Mutating a nanobody against an anti-sigma factor antagonist

The surface covered here is a mostly greasy patch on a small bacterial protein, built from stretches of helix and the loops beside them. Leucines, an isoleucine and a proline form its middle, while acidic loop residues lie toward one side and arginines toward another. The protein is an anti-sigma factor antagonist from Amycolatopsis, and the chain shown may be one domain of it. Proteins of this family help control transcription by binding anti-sigma factors. The binder is a nanobody, a single antibody domain that makes most of its contacts through three loops, CDR1, CDR2 and CDR3. Everything below, structures and outcomes alike, is computed by a structural model and plausible, but not tested by experiment.

Target sequence: MIEGPPARVNFALELTSTGAATVLKAIGEIDASVSGELRDRLAAAIEAGAPVLADLSEVTFCDSTGLTALIHAHRAAVAAGTRFVLVTKQRAVLRPISLLGLAEILEIHPDVEAARTALG

Starting nanobody: QVQLVETGGGLVQAGGSLRLSCATSGFIFSNDIVGWYRQAPGKERELVASILAGGLTLYADSVKGRFTISRDNAKNTISLEMNSLKPDDTAVYYCNIFRFGSDEQDNWGQGTQVTVSS

Co-folded model of the target and the binder:
Amino acid sequence: MIEGPPARVNFALELTSTGAATVLKAIGEIDASVSGELRDRLAAAIEAGAPVLADLSEVTFCDSTGLTALIHAHRAAVAAGTRFVLVTKQRAVLRPISLLGLAEILEIHPDVEAARTALG
Amino acid sequence: QVQLVETGGGLVQAGGSLRLSCATSGFIFSNDIVGWYRQAPGKERELVASILAGGLTLYADSVKGRFTISRDNAKNTISLEMNSLKPDDTAVYYCNIFRFGSDEQDNWGQGTQVTVSS
């Protein structure tokens, strides 16, 4: 699609600490315009050392650049010894993950409560 | 509709090499995820290799170090170079393009048979 979109915000990113984990909640659509910010925020949270929960429950679109950010976060987490988990039931996120065989690599929970239980 | 035609399969002895090629009828966009998949008899189709935006490549553990995926967007082709082939690599191989914002993700070609004899 050639540009000319309506003037609206399709993405928000919220960071919170819950004592046991850093929660990074993404809302809306993840594409090339925001994936760099997502990647940088995930990397910083992982380097801080507490478990990191990427809450994607309100992400309605995630393209190749968004998936790449998640894969880089996973790899950074493994290298740092930091626990990294995803939360989503959204088909827009789960379908490309399944196609790429990443469901066996990425730790994915259906909701934040399940993810917090898994993190202990 | 993008048409996909896989070529380059055949019968090869274990340890041998093959190069698969996939021609597409339309453009391959920079944000497309391109990949090679395979399906052995009685098994589900599995990812072999893929290229994401920015050039990140993913390989199944069973083929790492032996297979190389590449794409040439100018020629609308996707390739899979297969070295050190094993009998377990015997399968029908398919290429595919995952295009974001499209409902056409189940657009598979007929594939190309790779048979590796011991």
């Amino acid at each position: 699609m050639i540009e000319g979109p309506p003037a609206r915000v399709n993405f928000a990113l919220e960071l919170t600490s819950t004592g046991a984990a850093t929660v990074l909640k993404a809302i809306g659509e993840i594409d090339a315009s925001v994936s760099g910010e997502l990647r940088d925020r995930l990397a910083a949270a992982i380097e801080a050392g507490a478990p990191v929960l990427a809450d994607l429950s309100e992400v309605t679109f995630c393209d190749s650049t968004g998936l790449t950010a998640l894969i880089h976060a996973h790899r950074a987490a493994v290298a740092a010894g930091t626990r990294f988990v995803l939360v989503t039931k959204q088909r827009a996120v789960l379908r490309p993950i399944s196609l790429l065989g990443l469901a066996e690599i990425l730790e994915i929970h259906p909701d934040v409560e399940a993810a917090r239980t898994a993190l202990g | 509709q993008v048409q996909l035609v896989e070529t380059g399969g055949g019968l090869v002895q274990a340890g041998g090499s093959l190069r698969l090629s996939c021609a597409t009828s339309g453009f391959i966009f920079s944000n497309d995820i391109v990949g090679w998949y395979r399906q052995a008899p009685g098994k589900e189709r599995e990812l072999v290799a893929s290229i994401l935006a920015g050039g990140l490549t993913l390989y199944a553990d069973s083929v790492k170090g032996r297979f190389t995926i590449s794409r040439d967007n100018a020629k609308n082709t996707i390739s899979l170079e297969m070295n050190s082939l094993k009998p377990d690599d015997t399968a029908v191989y398919y290429c595919n393009i995952f295009r974001f914002g499209s409902d056409e993700q189940d657009n598979w070609g007929q594939g190309t048979q790779v048979t590796v004899s011991s």

Residues are numbered sequentially along each chain shown. In the starting design, the binder's Ile33 (CDR1), Leu47 (framework) and Leu52 and Leu58 (CDR2) all pack against the target's Leu100, and Leu58 also reaches Leu102. Leu56 lies on Thr68 and Ile71. In CDR3, Phe98 covers Pro96 and Leu99, Phe100 sits among Phe61, Cys62, Asp63, Ser64, Leu67 and Pro96, and Gln105 hydrogen-bonds to Arg95. Framework Tyr37 packs on Leu99, and the backbone of Ala53 hydrogen-bonds to Ser64. Each mutant below is compared with the best design so far, which at first is this one.

When L58Y + F98L is introduced into the best design so far, predicted binding to the target is greatly weakened, and the mutant is dropped. Leu58 lies on the target's Leu100 and Leu102, and Phe98 on Pro96 and Leu99. The model finds no clear placement for the mutant, so the new contacts cannot be read. One possible reason is that the tyrosine ring is too bulky for the space leucine fills, though F98L changes a second greasy contact at the same time.

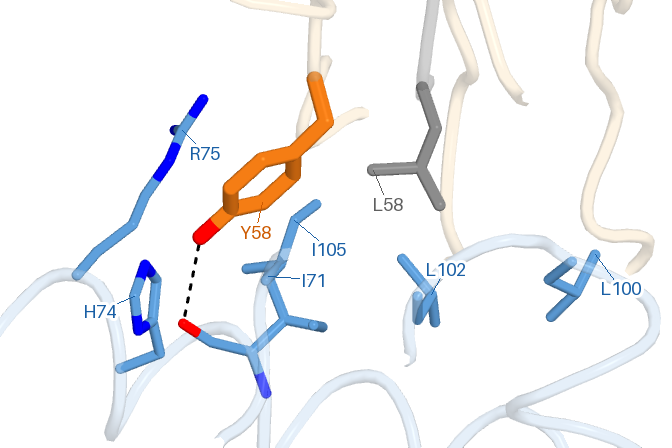
L58Y, with the old side chain in gray, the new one in orange and target residues, including Leu100, Leu102 and Ile105, in blue. Only one of the repeated predictions is pictured each time, with dashes for its possible hydrogen bonds; a bond that most other predictions lack is treated as absent in the text.

The mutant with L52P + L56A is a much weaker predicted hit than the best design so far, which stays in place. Both positions are in CDR2: Leu52 rests on the target's Leu100, and Leu56 on Thr68 and Ile71. The model again gives no reliable position for the new residues. Alanine is much smaller than leucine, so a loss of greasy cover over Ile71 probably contributes, but the share of each mutation is unknown.

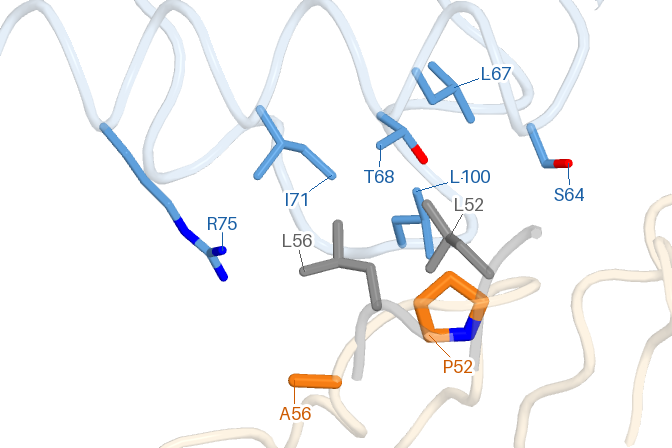
L52P and L56A, shown with target residues Leu67, Thr68, Ile71 and Leu100.

According to the prediction, I33Q + A53T makes the binder worse at holding the target, and the starting design is kept. Ile33 packs on the target's Leu100, while Ala53 lies close enough to Ser64 for its backbone to hydrogen-bond there. Neither replacement can be placed with confidence. Threonine is larger than alanine, and may crowd this close approach; the glutamine could also matter, and the pair does not separate them.

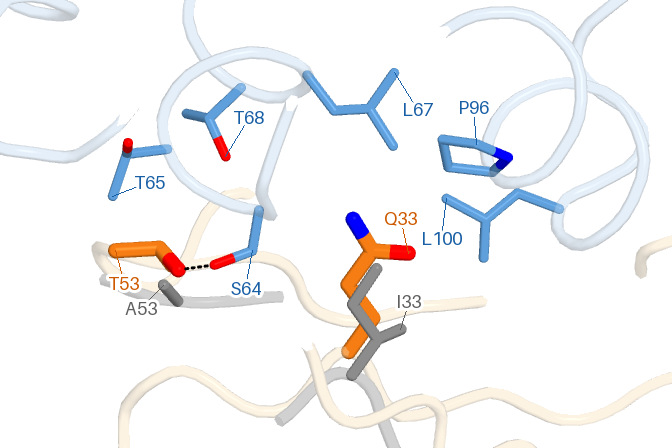
I33Q and A53T, shown with target residues Ser64, Thr65 and Leu100.

The predicted outcome for N31S + G101R, with the best design so far as the point of comparison, is a gain, and this mutant becomes the new best. In CDR1, Asn31 only grazes the target's Asp63, Ser64 and Thr65, and Ser31 does no more than touch Ser64. In CDR3, Gly101 has slight contact with Phe61, whereas Arg101 packs on Phe61 and forms a salt bridge with Glu29. The attraction between opposite charges is a likely source of the gain, although N31S has not been tested apart from it.

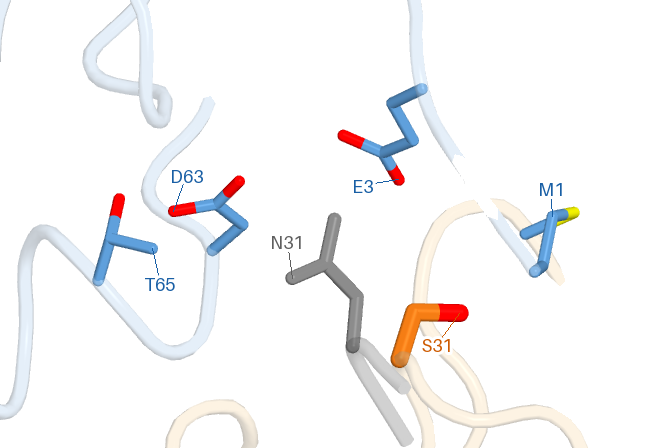
N31S, shown with target residues Asp63 and Thr65.

When L56I + S102T + Q105E is introduced into the best design so far, binding is predicted to be weakened, and the mutant is not carried forward. Ile56 keeps its packing on the target's Thr68 but exchanges Ile71 for His72. Residue 102 has no lasting contact before or after. Gln105 packs on Arg95, while Glu105 merely brushes it, and Phe98 now packs on Arg95 instead. An acid near an arginine might be expected to help, yet no salt bridge appears, and the contacts do not settle which mutation costs most.

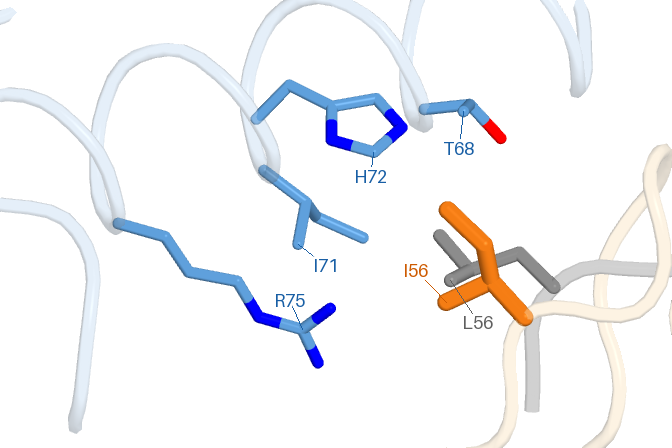
L56I, shown with target residues Thr68, Ile71 and His72.

The mutant with S50R + F100Y is a far weaker predicted hit than the best design so far, which remains the reference. Ser50, in CDR2, only skims the target's Leu100; Phe100, in CDR3, packs on Phe61, Asp63 and Ser64. No trustworthy arrangement emerges for either new side chain. Arginine is long and charged, a doubtful replacement for a small serine beside a leucine, but F100Y may be equally to blame.

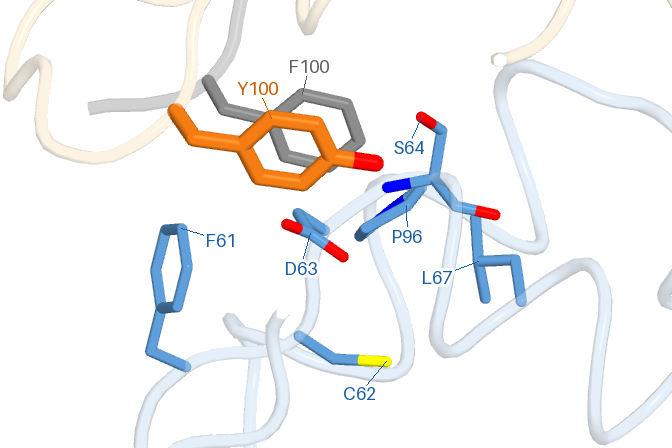
F100Y, shown with target residues Phe61, Asp63, Ser64 and Leu67.

According to the prediction, S31T + F100Y makes the binder much worse at holding the target, so it is set aside. Thr31 touches the target's Ser64 lightly, as Ser31 does. Tyr100 keeps the packing on Phe61, Asp63 and Ser64, adds Cys62, and hydrogen-bonds through its side chain to the backbone of Ser64. Elsewhere, the hydrogen bond from the backbone of Ala53 to Ser64 disappears. That loss may matter, but the contacts do not account for so large a drop.

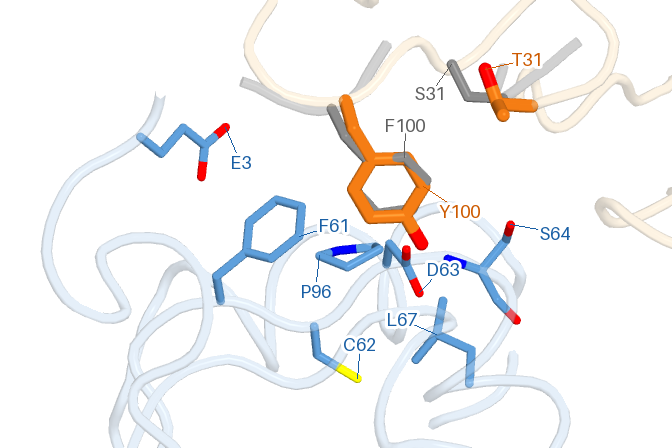
S31T and F100Y, shown with target residues Phe61, Cys62, Asp63 and Ser64.

The predicted outcome for L58W + R101L, with the best design so far as the point of comparison, is a large loss, and the mutant goes no further. Leu58 packs on the target's Leu100, and Arg101 pairs with Glu29 while lying on Phe61. The model cannot settle the mutant against the target. Leucine has no charge to offer Glu29, so the missing salt bridge is a plausible cost; the much larger tryptophan at 58 is another change that cannot be ruled out.

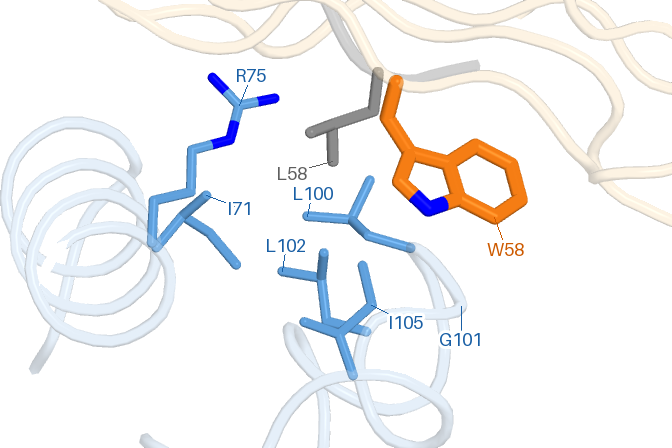
L58W, shown with target residues Ile71, Leu100, Leu102 and Ile105.

When L58I + D103G + Q105F is introduced into the best design so far, binding is predicted to be weakened, and the earlier design is retained. Ile58 leaves the target's Leu100 for Ile71, Leu102 and Ile105. Asp103 has no steady contact, while the backbone of Gly103 hydrogen-bonds to Arg95. Phe105 gives up Arg95 and packs on Leu99 and Leu100. Around them, Tyr37 loses its packing on Leu99 and its side-chain hydrogen bond to that residue's backbone, Leu47 moves from Leu100 to Gly101, and Ala53 packs on Ser64 and Thr65. Gains and losses are mixed, and they do not clearly explain the result.

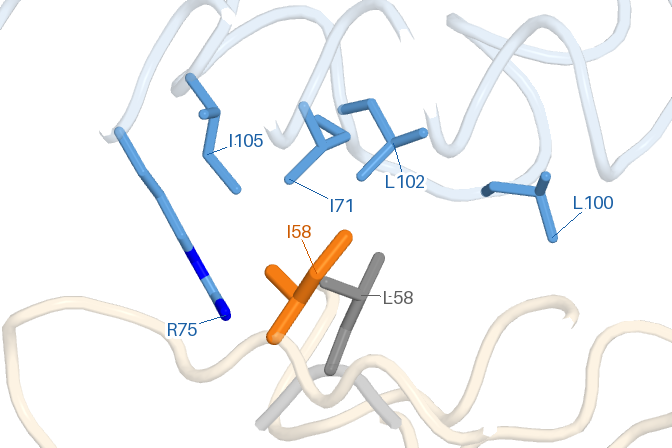
L58I, shown with target residues Ile71, Leu100, Leu102 and Ile105.

The mutant with L58M + F98L + R101W is a much weaker predicted hit than the best design so far, and is discarded. Met58 packs on the target's Ile71 and Leu102 rather than Leu100. Leu98 keeps Pro96 but trades Leu99 for Leu100, and Tyr37 also loses Leu99. Trp101 makes no steady contact, so both the packing on Phe61 and the salt bridge with Glu29 are gone. Losing the positive charge near Glu29 probably hurts, though three mutations arrive together.

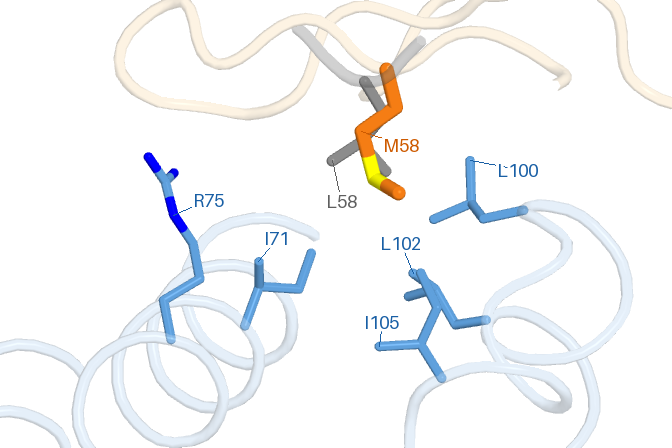
L58M, shown with target residues Ile71, Leu100 and Leu102.

According to the prediction, I33V + Q105F + D106P makes the binder better at holding the target, and it becomes the best design so far. Val33 still packs on the target's Leu100. Phe105 replaces packing on Arg95 with packing on Leu99, where Tyr37 loses both its packing and its hydrogen bond to the backbone. Residue 106 has no steady contact in either form. The unchanged Asp103 now forms a salt bridge with Arg91 and packs on Arg95, and Ser31 packs on Asp63. The new pairing of opposite charges may underlie the gain, but no single mutation can be credited.

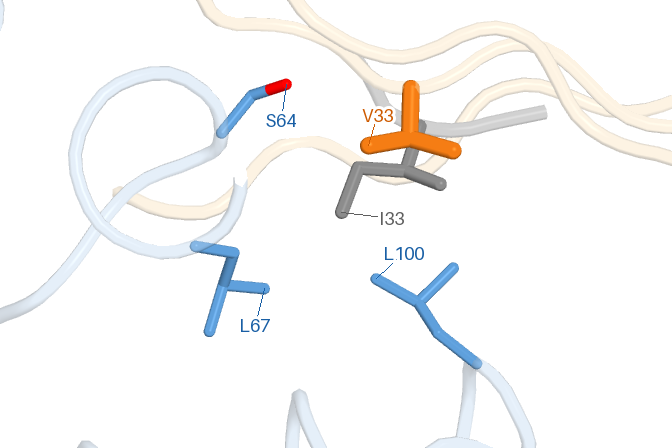
I33V, shown with target residues Ser64, Leu67 and Leu100.

The predicted outcome for L52K + T57K + F100I, with the best design so far as the point of comparison, is a large loss, and the mutant is rejected. Leu52 lightly touches the target's Ser64, Leu67, Thr68, Ile71 and Leu100; Thr57 grazes Arg75; Phe100 packs on Phe61, Cys62, Asp63, Ser64, Leu67 and Pro96. None of the replacements has a dependable position. A charged lysine at 52 would sit poorly among leucines and an isoleucine, which is one likely reason among three simultaneous changes.

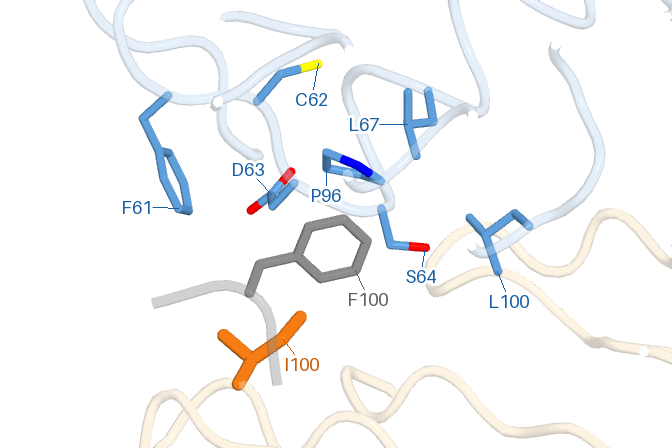
F100I, laid onto the earlier design's pose, with target residues Phe61, Leu67, Pro96 and Leu100.

When L52M + D103Y is introduced into the best design so far, predicted binding falls sharply, and the reference does not change. Met52 packs on the target's Leu67, a firmer contact than Leu52 makes there. Tyr103, however, has no lasting contact, where Asp103 forms salt bridges with Arg91 and Arg95. Tyr37 turns to Leu100, packing on it and hydrogen-bonding to its backbone; Leu47 shifts from Leu100 to Gly101; Ser31 loses Asp63, and the backbone of Ala53 loses its hydrogen bond to Ser64. The missing negative charge at 103 is a probable part of the cost.

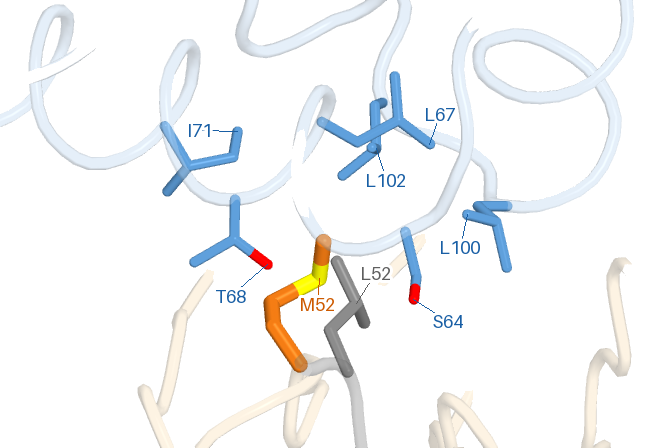
L52M, shown with target residues Leu67, Thr68, Ile71 and Leu100.

The mutant with L58F + D103P is a far weaker predicted hit than the best design so far, so the earlier design stands. Phe58 keeps the target's Leu102 but swaps Ile71 for Ile105. Pro103 has no steady contact, and the salt bridges from Asp103 to Arg91 and Arg95 vanish. Tyr37 gains a side-chain hydrogen bond to the backbone of Leu99, while Phe105 no longer packs on Leu99, nor Ser31 on Asp63. Proline cannot supply the lost charge, which probably counts against it, though L58F may contribute.

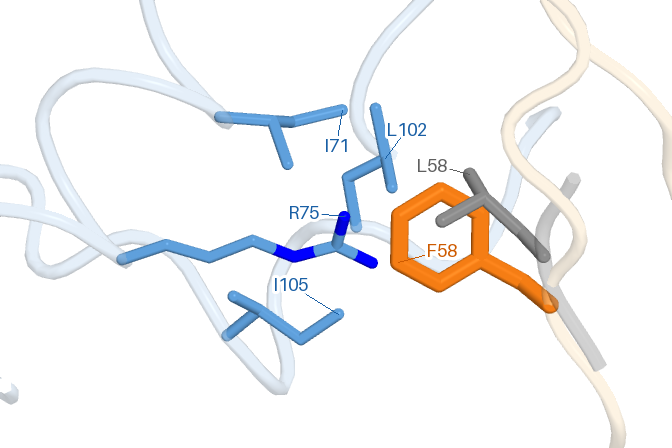
L58F, shown with target residues Ile71, Leu102 and Ile105.

According to the prediction, S31Y + F98W makes the binder worse at holding the target, and neither mutation is kept. Ser31 packs on the target's Asp63; Tyr31 loses that contact, though its backbone hydrogen-bonds to Ser64. Trp98 retains Leu99 and adds Pro96 and Leu100. Leu52 gains packing on Leu100 just as Val33 loses it. More contact at 98 has not brought stronger predicted binding, and the contacts leave the reason open.

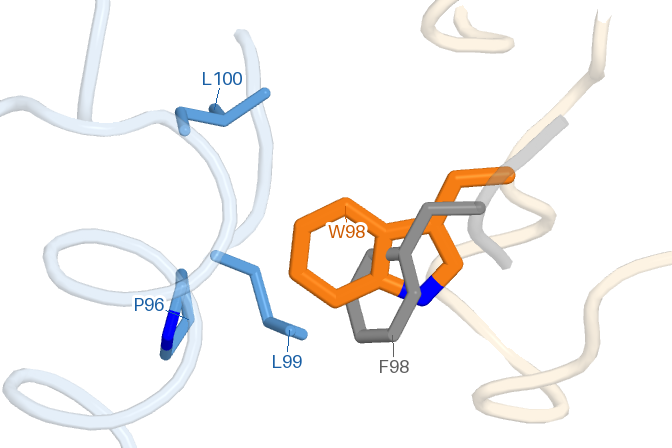
F98W, shown with target residues Pro96, Leu99 and Leu100.

The predicted outcome for S31N + F98Y + R101G, with the best design so far as the point of comparison, is a large loss, and the mutant is left behind. Asn31 only touches the target's Ser64 and Thr65, losing Asp63. Tyr98 packs on Pro96, Leu99 and Leu100, where Phe98 has only Leu99. Gly101 grazes Phe61, whereas Arg101 packs on it and bridges to Glu29 and Asp31. Leu47 also loses Leu100, Asp103 loses its salt bridge with Arg91, and the backbone of Thr57 gains a hydrogen bond to Arg75. Glycine has no charge for the acidic pair, a likely cause, but not an isolated one.

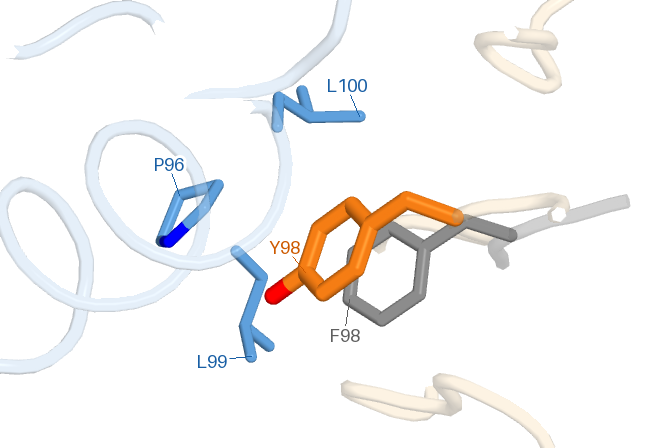
F98Y, shown with target residues Pro96, Leu99 and Leu100.

When V33H + L52F is introduced into the best design so far, binding to the target is predicted to improve, and this mutant takes over as the new best. His33 packs on the target's Leu100, as Val33 does. Leu52 has only light contacts, whereas Phe52 packs firmly on Leu67, Ile71, Leu100 and Leu102. Phe98 and Phe100 both gain packing on Leu100, while Leu58 loses Ile71 and Phe100 loses Cys62. The larger, greasy phenylalanine probably covers this patch better, though the effect of V33H is not separated from it.

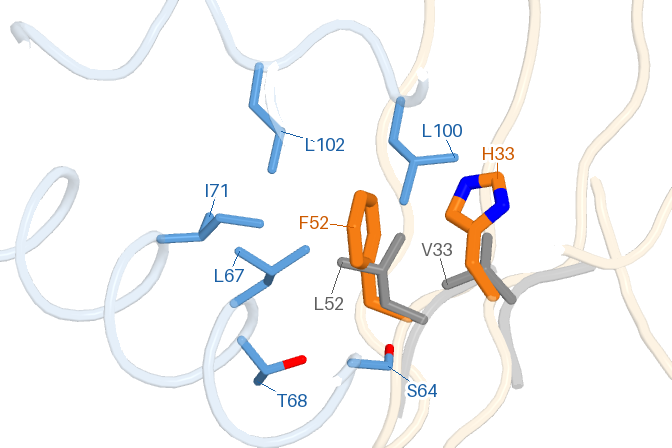
V33H and L52F, shown with target residues Leu67, Ile71, Leu100 and Leu102.

The mutant with H33I + F52L + F98Y is a much weaker predicted hit than the best design so far, which is retained. Ile33 still packs on the target's Leu100. Leu52 keeps Leu100 but loses Leu67, Ile71 and Leu102, and Tyr98 keeps only Leu99, giving up Pro96 and Leu100. Phe100 trades Leu100 for Cys62, and Asp103 no longer packs on Arg95. Reduced greasy cover from the smaller leucine at 52 fits the loss, but F98Y may matter as much.

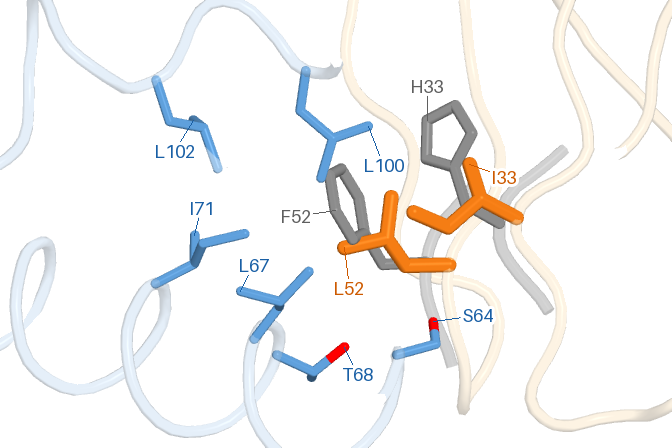
H33I and F52L, shown with target residues Leu67, Ile71, Leu100 and Leu102.

The overall best design is therefore the one that gained V33H + L52F. It differs from the start by N31S, I33H, L52F, G101R, Q105F and D106P, and is predicted to bind far better than the starting nanobody.

Final nanobody: QVQLVETGGGLVQAGGSLRLSCATSGFIFSSDHVGWYRQAPGKERELVASIFAGGLTLYADSVKGRFTISRDNAKNTISLEMNSLKPDDTAVYYCNIFRFRSDEFPNWGQGTQVTVSS

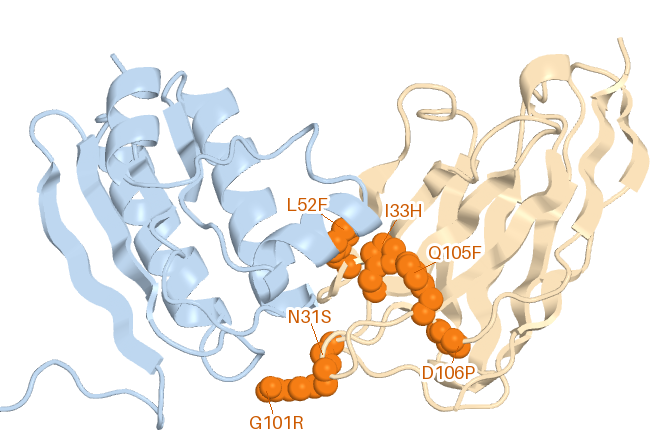
The whole final complex, with the target in pale blue, the binder in pale orange and the side chains that differ from the start as orange spheres.

What this target wants, as far as the predictions show, is a greasy center with matching charges around it. They favor phenylalanine at binder position 52, over Leu67, Ile71, Leu100 and Leu102; proline, lysine and methionine there all belong to mutants that fare much worse. They also favor keeping Phe98 and Phe100, since every mutant that alters either one loses, even when contacts are kept or added. Leucine is the safest choice at 56 and 58, and Ala53 is best left alone. Position 33 is more tolerant: isoleucine, valine and histidine can all pack on Leu100.

At the edges, charge matters. Arg101 suits the acidic Glu29 and Asp31, and all three of its replacements accompany large losses. Asp103 suits Arg91 and Arg95, and is worth keeping. Phe105 can cover Leu99, but it appears in both a weaker and a stronger mutant, so it is no guarantee. Serine at 31 belongs to the best design, while threonine, tyrosine and asparagine there all come with losses. Because the mutations were always made in groups, these are preferences for combinations, not proven effects of single residues. The predictions advise against putting a charge into the leucine-rich center, removing the charges that face opposite ones, or assuming that more contact means stronger binding.